# Nanobody mutations against an Nlp family transcriptional regulator

The target was an Nlp family transcriptional regulator from Magnetovibrionaceae, possibly just one domain of it.

Target sequence: MAKQKDTHWWDVKAALGKKGISLSEVALRHGVSTAAIAKIKRVPNARLQSAIAEVLGAAPQDIWPSRYYVSSGRPVRPSTWLRKNNRTMRRAHVKKSEAA

Starting nanobody: QVQLQESGGGLVQAGGSLRLSCAAAGRSISEYNMGWFRQAPGKEREFVGTMRWSGGSTYYADSVKGRFIISRDNAKNTVYLQMNSLKPEDTAVYYCAAYKRGYIGGPSLAYWGQGTQVTVSS

Computed backbone of the complex, before any changes:
């Protein structure tokens, strides 16, 4: 049951920057606010994740492996993902989750 | 350390099919996400598709989705790219890659094959 770790949000932003494309530009291309695309840091959104992945030349499953079912490659629903992460992190103290 | 060798490239007419193989040695392909990339003359290397190490789920670039199929044979330690309904735009050197971290601009910590040429004539 080995899981690859999700790409850290800072690394996603840096990669976009190296391509000369900001989160604001991705948001504009897809008709969403910058706030909406920034929420991907904390909450899955398969459509916007695919948009970023296309710019980066990678599968979104390789950027955020925890957000997709391994067998089907289908996106995990946001509510399900949030619950799974809470179970994964439920022994962590409140300080650790706030610092993340 | 995993070593990768692509084969199966060649000249094919538009509308035709071709199957590429990527044979691995040194490590099992089941340890890696196995990706296919291609590079046409004068263009940057582009993502084609990938198969995740666990569960074998696949993801494809929009330009090839529905036409290209990745599969694997763990017993032969080989991953395949079945290319159907080929177009002249598919002409490129095709590379396979074995990687554990599939992030930033494609796999930056990947082991790469040497590539195999695919030429699609009209």
């Amino acid at each position: 049951m080995a899981k690859q770790k999700d790409t850290h949000w800072w690394d996603v932003k840096a990669a976009l920057g190296k391509k000369g494309i900001s989160l604001s530009e991705v948001a504009l291309r897809h008709g969403v606010s910058t706030a909406a695309i920034a929420k991907i840091k904390r909450v899955p959104n398969a459509r916007l994740q695919s948009a970023i992945a296309e710019v980066l030349g990678a599968a979104p499953q390789d950027i955020w492996p925890s957000r997709y079912y391994v067998s089907s490659g289908r996106p995990v629903r946001p509510s399900t993902w949030l619950r799974k992460n809470n179970r994964t992190m439920r022994r962590a103290h409140v300080k650790k989750s706030e610092a993340a | 350390q995993v070593q990768l060798q692509e084969s199966g490239g060649g000249l094919v007419q538009a509308g035709g099919s071709l199957r590429l193989s990527c044979a691995a040695a040194g490590r099992s392909i089941s340890e890696y996400n196995m990706g296919w990339f291609r590079q046409a003359p004068g263009k940057e290397r582009e993502f084609v598709g990938t198969m995740r190490w666990s569960g074998g789920s696949t993801y494809y670039a929009d330009s090839v989705k529905g036409r290209f199929i990745i599969s694997r044979d763990n017993a032969k330690n080989t991953v395949y790219l079945q290319m159907n309904s080929l177009k002249p735009e598919d002409t490129a050197v095709y590379y396979c890659a074995a990687y554990k971290r599939g992030y930033i601009g494609g796999p930056s910590l990947a082991y790469w094959g040497q590539g195999t040429q695919v030429t699609v004539s009209s």

The site centred on the target's G57 to I63, mostly helical, flanked by residues near the N-terminus and a loop around V70. Numbering runs sequentially along each chain, not by an antibody scheme.

All structures and outcomes here came from computational prediction, not the bench. Each design was compared with the template, meaning the best nanobody so far, and mutations were kept only where stated.

## Design 1

The first mutation was W to Y at position 53, in CDR2, where tryptophan grazed target A2 and Q4. It was predicted to be harmless but no improvement. Tyrosine made no stable contact, suggesting that tryptophan's light touch mattered little.

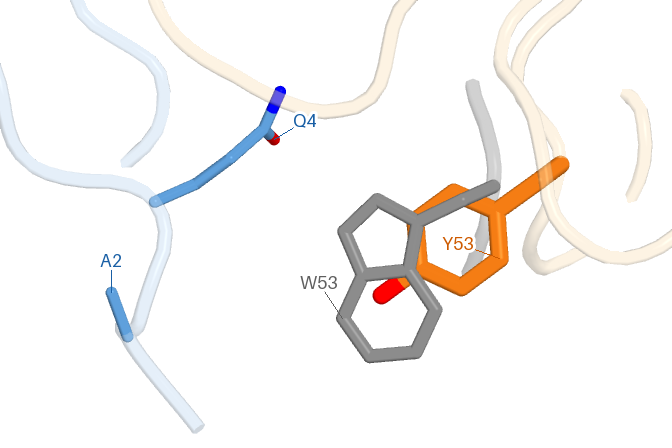
W to Y at position 53 near target A2 and Q4, with old side chains gray, new ones orange and target residues blue. Here and below, any dashes link polar atoms that lie close in one sampled model; the text follows the consensus of the predictions, so the two can differ.

## Design 2

This design paired T to S at position 50 (CDR2) with G to S at position 106 (CDR3). T50 brushed target A59 and D62, while G106 had no stable contact. The pair was predicted to be harmful. No reliable pose emerged, and such faint original contacts did not explain why.

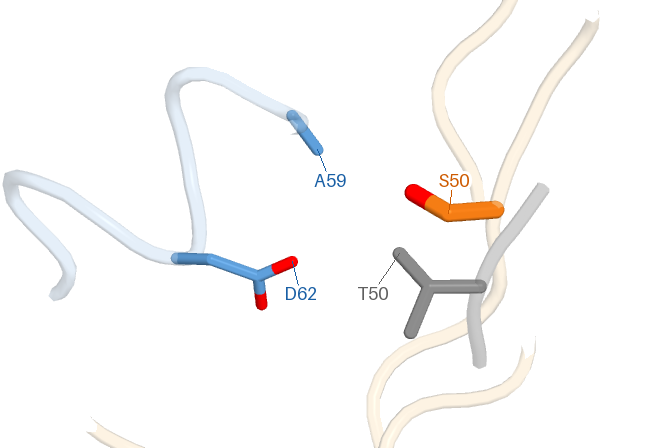
T to S at position 50, with target A59 and D62.

## Design 3

The mutations were S to R at position 54 in CDR2 and, in CDR3, Y to F at position 103, G to L at position 106 and P to L at position 107. S54 grazed target V70, Y103 rested on target T7, and the others had no stable contact.

The combination was predicted to be helpful and became the template. R54 packed against target V70, F103 against target T7, A15, L56, A58 and I63, and L106 against target D11 and A15. L107 stayed clear, and binder S57 left target S72. Covering this largely nonpolar patch with hydrophobic side chains probably helped, though no mutation could be credited alone.

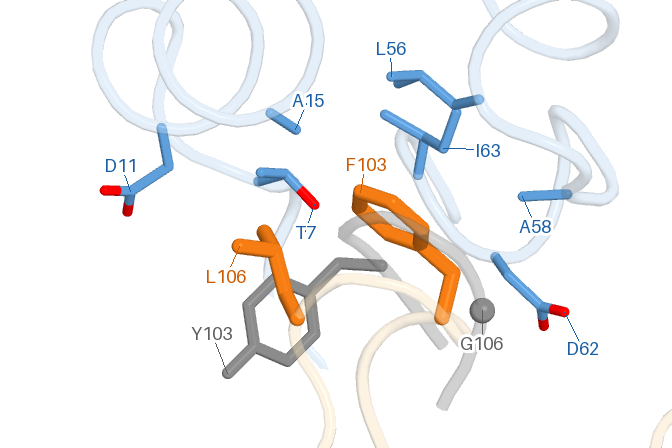
Y to F at position 103 and G to L at position 106, with target T7, D11, A15, L56, A58 and I63.

## Design 4

Next came R to T at position 52, R to S at position 54, G to S at position 55 and L to G at position 106. R52, in CDR2, hydrogen-bonded to target Q4 and the backbone of Q61, and packed against Q61. R54 contacted target V70, G55 skimmed target V70 and S71, and L106 covered target D11 and A15.

This set was predicted to be very harmful. No dependable pose remained, perhaps because several contacting side chains shrank at once.

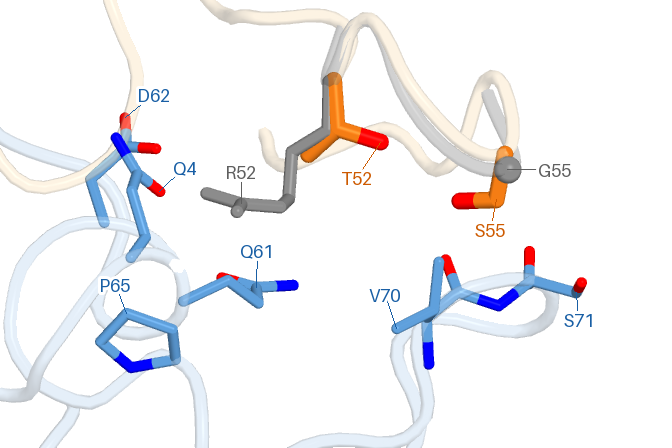
R to T at position 52 and G to S at position 55, laid onto the template's pose, with target Q4, Q61, V70 and S71.

## Design 5

Y to M at position 59 replaced a CDR2 ring lying across target A59, P60 and Q61. On its own, it was predicted to be very harmful. The pose became uncertain, suggesting that flexible methionine could not replace a flat ring against the proline and its neighbours.

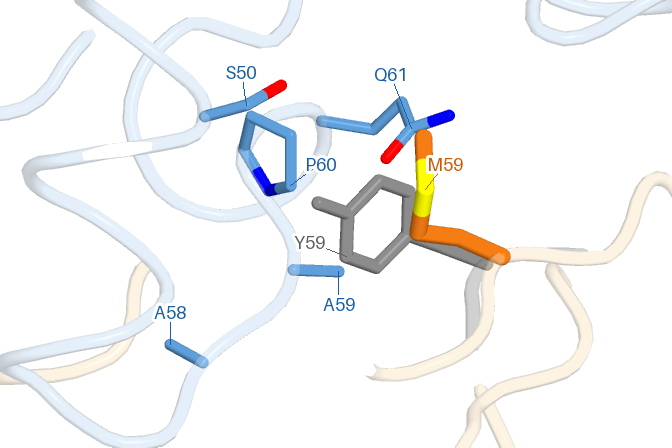
Y to M at position 59, with target A59, P60 and Q61.

## Design 6

G to D at position 55 came with R to F at position 101, in CDR3. G55 lightly touched target V70 and S71, and R101 just reached target Q4. Together they were predicted to be very harmful. There was no trustworthy pose, and the contacts did not reveal the cause.

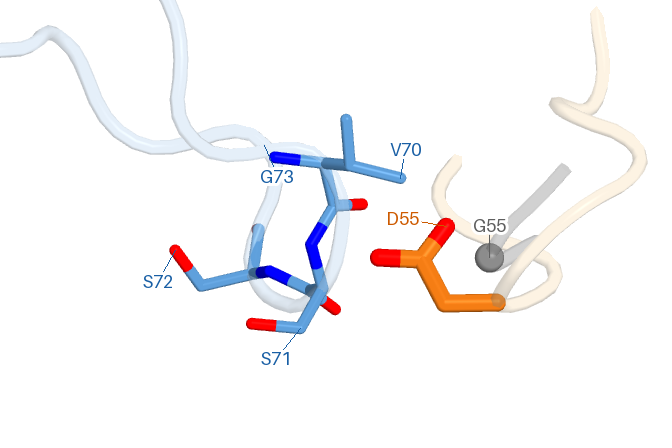
G to D at position 55, with target V70, S71 and S72.

## Design 7

G to P at position 105 changed a CDR3 residue with no stable target contact. It was predicted to be helpful and joined the template.

Proline made no stable contact either, but the pose shifted. Binder E44 gained a salt bridge to target K19, binder S57 returned to target S72, and I104 packed against target D62, while F103 left target A15, L56 and A58. Proline restricts the backbone, so it may have favoured a better-fitting loop shape.

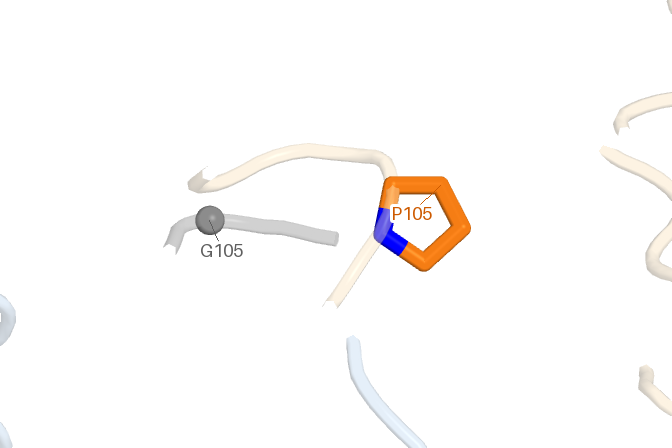
G to P at position 105, with the old binder laid onto the new pose and no target residue close enough to draw.

## Design 8

R to Y at position 52 replaced an arginine that now packed against target Q61 and formed a salt bridge with target D62. Here the swap was predicted to be very harmful. Tyrosine packed against both and hydrogen-bonded to the aspartate, and R54 gained contact with target V70. Losing the charge pair may have outweighed those gains in this template.

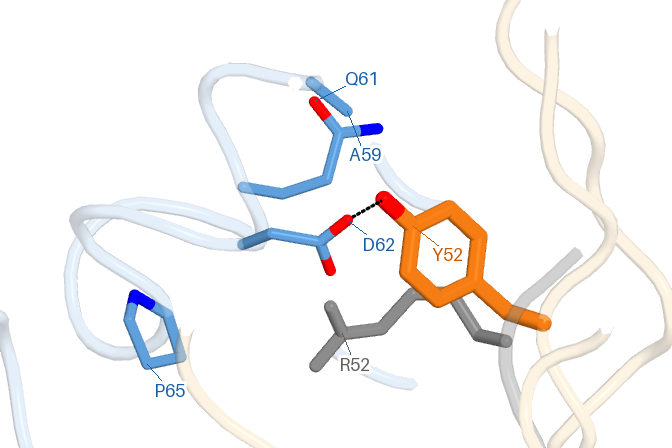
R to Y at position 52, with target Q61 and D62.

## Design 9

This design combined S to K at position 57 with Y to E at position 59, both in CDR2. S57 sat against target S72, and Y59 covered target A59 to Q61. The result was predicted to be very harmful. No credible pose was found, plausibly because glutamate replaced the ring with a charge, though lysine may have contributed.

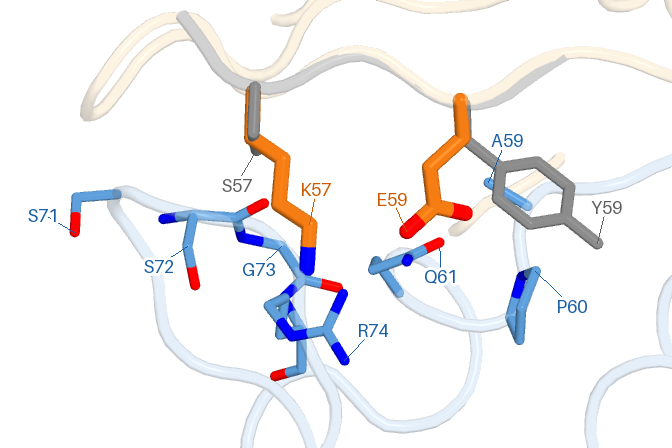
Y to E at position 59 and S to K at position 57, laid onto the template's pose, with target A59, P60, Q61 and S72.

## Design 10

Y to L at position 59 accompanied F to S at position 103. Y59 covered target A59 to Q61, whereas F103 now only grazed target D62. Predicted to be very harmful, the pair gave no reliable pose. As with methionine, hydrophobicity alone may have been insufficient at 59, although serine's effect was not separated.

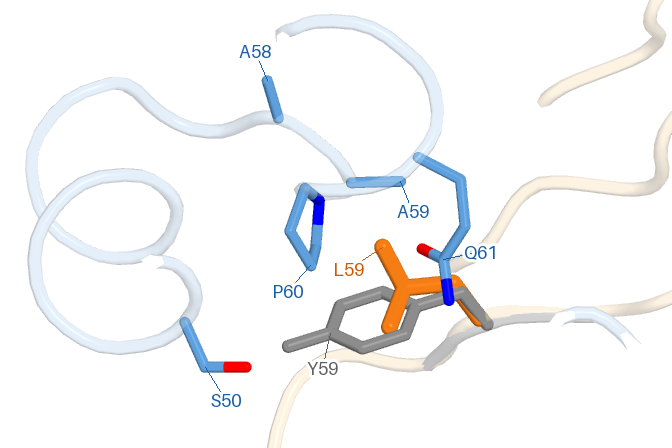
Y to L at position 59, laid onto the template's pose, with target A59, P60 and Q61.

## Design 11

The mutations were R to A at position 52, Y to H at position 59, I to L at position 104 and L to E at position 106. On the target, R52 engaged Q61 and D62, Y59 covered A59 to Q61, I104 contacted D62 and I63, and L106 rested on G57.

They were predicted to be very harmful. The pose was unresolved, and with so much of the interface altered, blame could not be assigned.

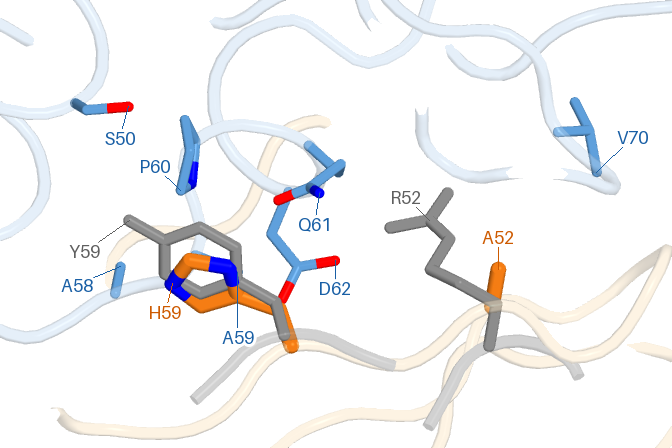
Y to H at position 59 and R to A at position 52, with target A59, P60, Q61 and D62.

## Design 12

R to L at position 52 replaced the arginine touching target Q61 and paired with target D62. This was predicted to be very harmful.

Leucine kept only the Q61 packing. Binder N33 gained a hydrogen bond to target D62, and R54 and Y59 added packing, but E44's salt bridge went, as did contacts from F47 and S57. A nonpolar side chain probably suited the neighbouring carboxylate poorly.

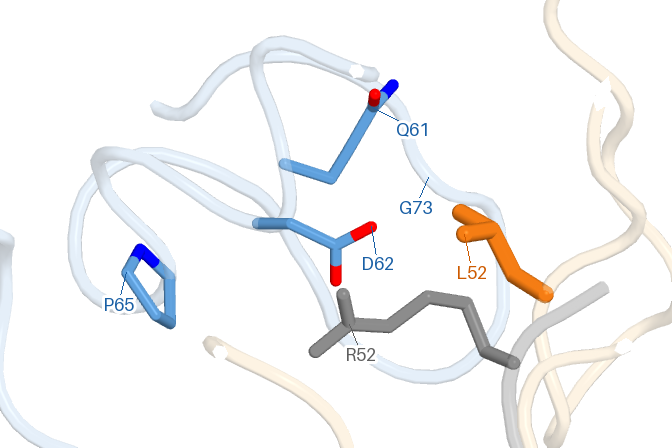
R to L at position 52, with target Q61 and D62.

## Design 13

W to A at position 53 removed a ring that by now had no stable target contact. The mutation was predicted to be helpful and was carried forward. Alanine had no such contact either, so any benefit was presumably indirect, perhaps through CDR2's shape.

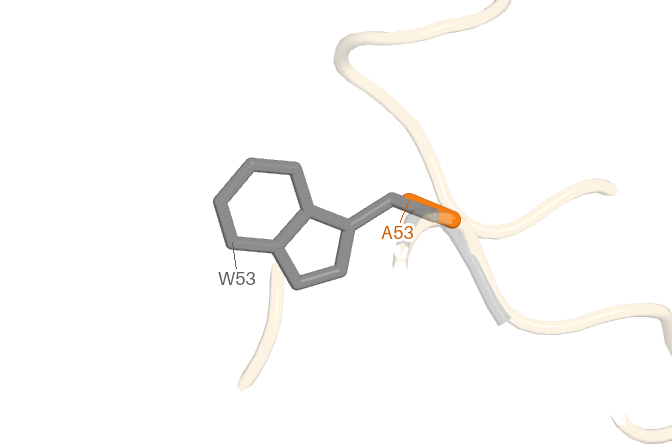
W to A at position 53, with no target residue close enough to draw.

## Design 14

This design had R to T at position 52, R to S at position 54, S to R at position 57 and L to G at position 106. On the target, R52 now packed only against Q61, R54 brushed V70, S57 skimmed V70 to G73, and L106 rested on G57.

The set was predicted to be very harmful. It lacked a convincing pose, possibly through lost packing or crowding by the new arginine.

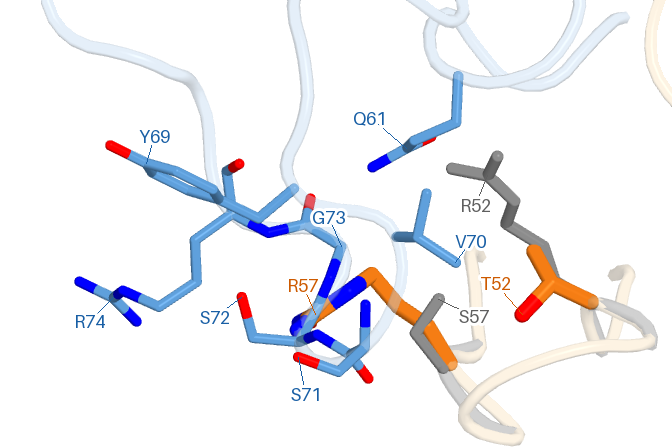
S to R at position 57 and R to T at position 52, laid onto the template's pose, with target Q61 and V70 to G73.

## Design 15

R to Y at position 52 was combined with L to S at position 109, in CDR3. R52 packed against target Q61, and L109 had no stable contact. The pair was predicted to be helpful, and both entered the template.

Y52 packed against target Q61 and D62 and hydrogen-bonded to the latter, while S109 stayed clear. Unlike in design 8, arginine had no salt bridge to lose, which might explain the reversal. However, A53 and S109 were also new, so tyrosine could not take sole credit.

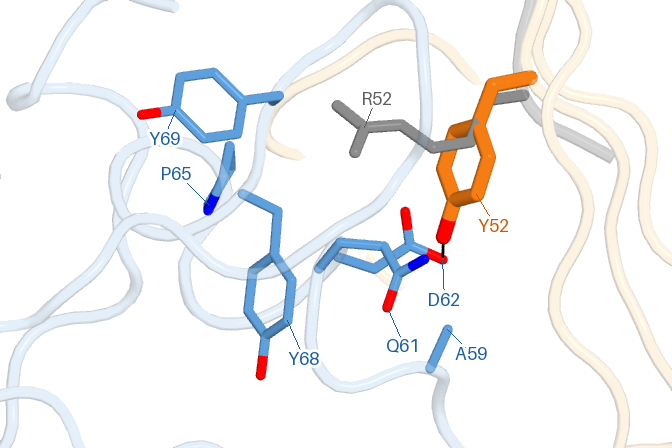
R to Y at position 52, with target Q61, D62 and P65.

## Design 16

Y to T at position 52 shortened the residue that packed against target Q61 and D62 and hydrogen-bonded to the latter. It was predicted to be very harmful. Threonine only grazed target Q61, and Y59, I104 and L107 lost contacts, despite gains elsewhere, including a bond from N33 to target D62. Its hydroxyl probably lacked the reach.

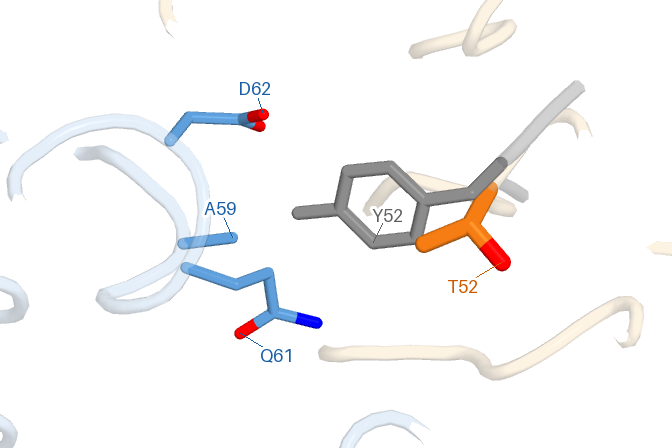
Y to T at position 52, with target Q61 and D62.

## Design 17

Y to K at position 52 came with L to T at position 106. Y52 engaged target Q61 and D62, and L106 lay on target G57. Jointly, they were predicted to be very harmful.

K52 formed a salt bridge with target D62 but lacked the ring's packing, and T106 touched target K18 instead. I104 left target D62 and L107 left target L56. A charge pair apparently could not offset the combined packing losses.

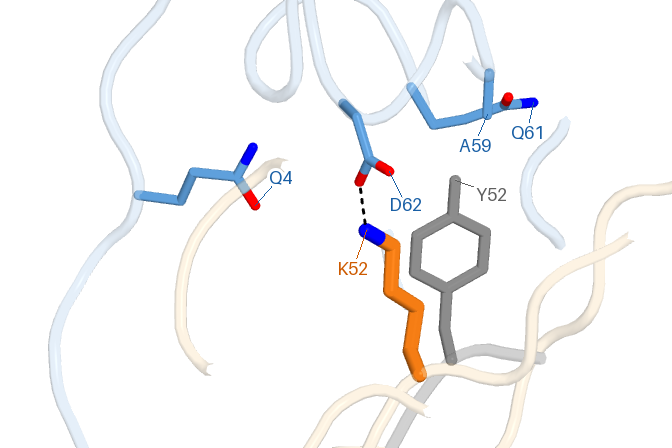
Y to K at position 52, with target Q61 and D62.

## Design 18

The mutations were F to I at position 103, which grazed target D62, and L to T at position 106, which rested on target G57. This pairing was predicted to be very harmful. I103 still grazed the aspartate, T106 merely brushed target L56 and G57, and L107 lost target L56. Looser CDR3 packing was a plausible cause, though neither mutation was tested alone.

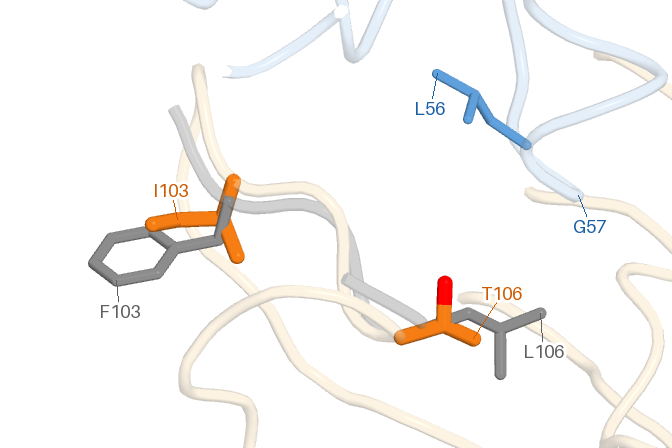
L to T at position 106 and F to I at position 103, with target L56 and G57.

## Design 19

Y to N at position 52 joined L to G at position 106, replacing the residues against target Q61 and D62 and target G57, respectively. The two were predicted to be harmful.

N52 hydrogen-bonded to the backbone of target V70, G106 grazed target K18, and binder N33 and T50 bonded to target D62. I104 lost that aspartate, and L107 lost target A15 and L56. The new polar bonds may have only partly compensated for the lost packing.

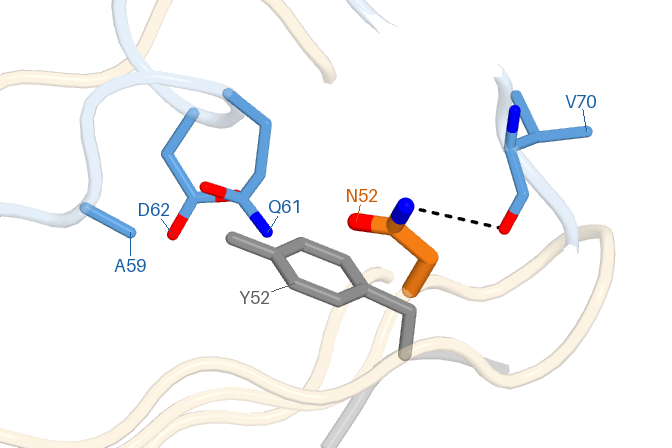
Y to N at position 52, with target Q61, D62 and V70.

## What the predictions favor

The best was design 15, predicted to be far better than the start, with a confidently modelled interface. It carried the mutations from designs 3, 7, 13 and 15.

Final nanobody: QVQLQESGGGLVQAGGSLRLSCAAAGRSISEYNMGWFRQAPGKEREFVGTMYARGGSTYYADSVKGRFIISRDNAKNTVYLQMNSLKPEDTAVYYCAAYKRGFIPLLSSAYWGQGTQVTVSS

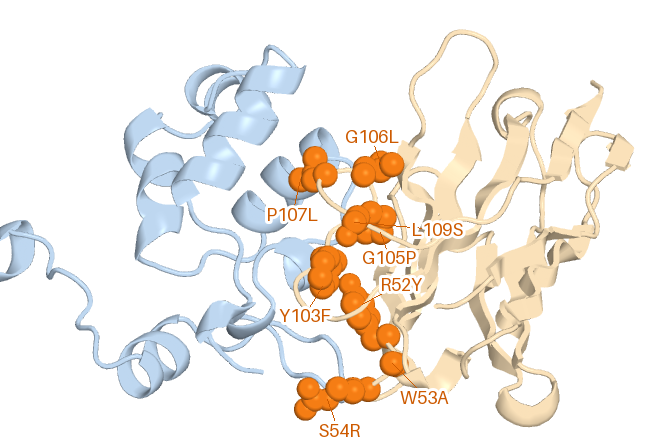
The final complex, with the target pale blue, the binder pale orange and side chains that differ from the start as orange spheres.

The predictions favored aromatic cover over target G57 to D62. Binder F47 lay on target G57 to A59, Y59 on target A59 to Q61, and Y52 and Y99 both packed against and hydrogen-bonded to target D62. At 52, a long side chain with a polar tip fared best: arginine in earlier templates, tyrosine alongside A53 and S109.

In CDR3, they favored proline at 105 amid hydrophobic residues, with I104 on target D62 and I63, L106 on target G57, and L107 on target A15 and L56. At the edges, binder E44 paired with target K19, S57 touched target S72, and R101 touched target K5. Of these contacting positions, 44, 47 and 99 were never varied.

The changes to avoid, on these predictions, were replacing Y59, putting a short or purely nonpolar residue at 52, and probably shrinking L106 or making it polar, although that was only tried alongside other mutations.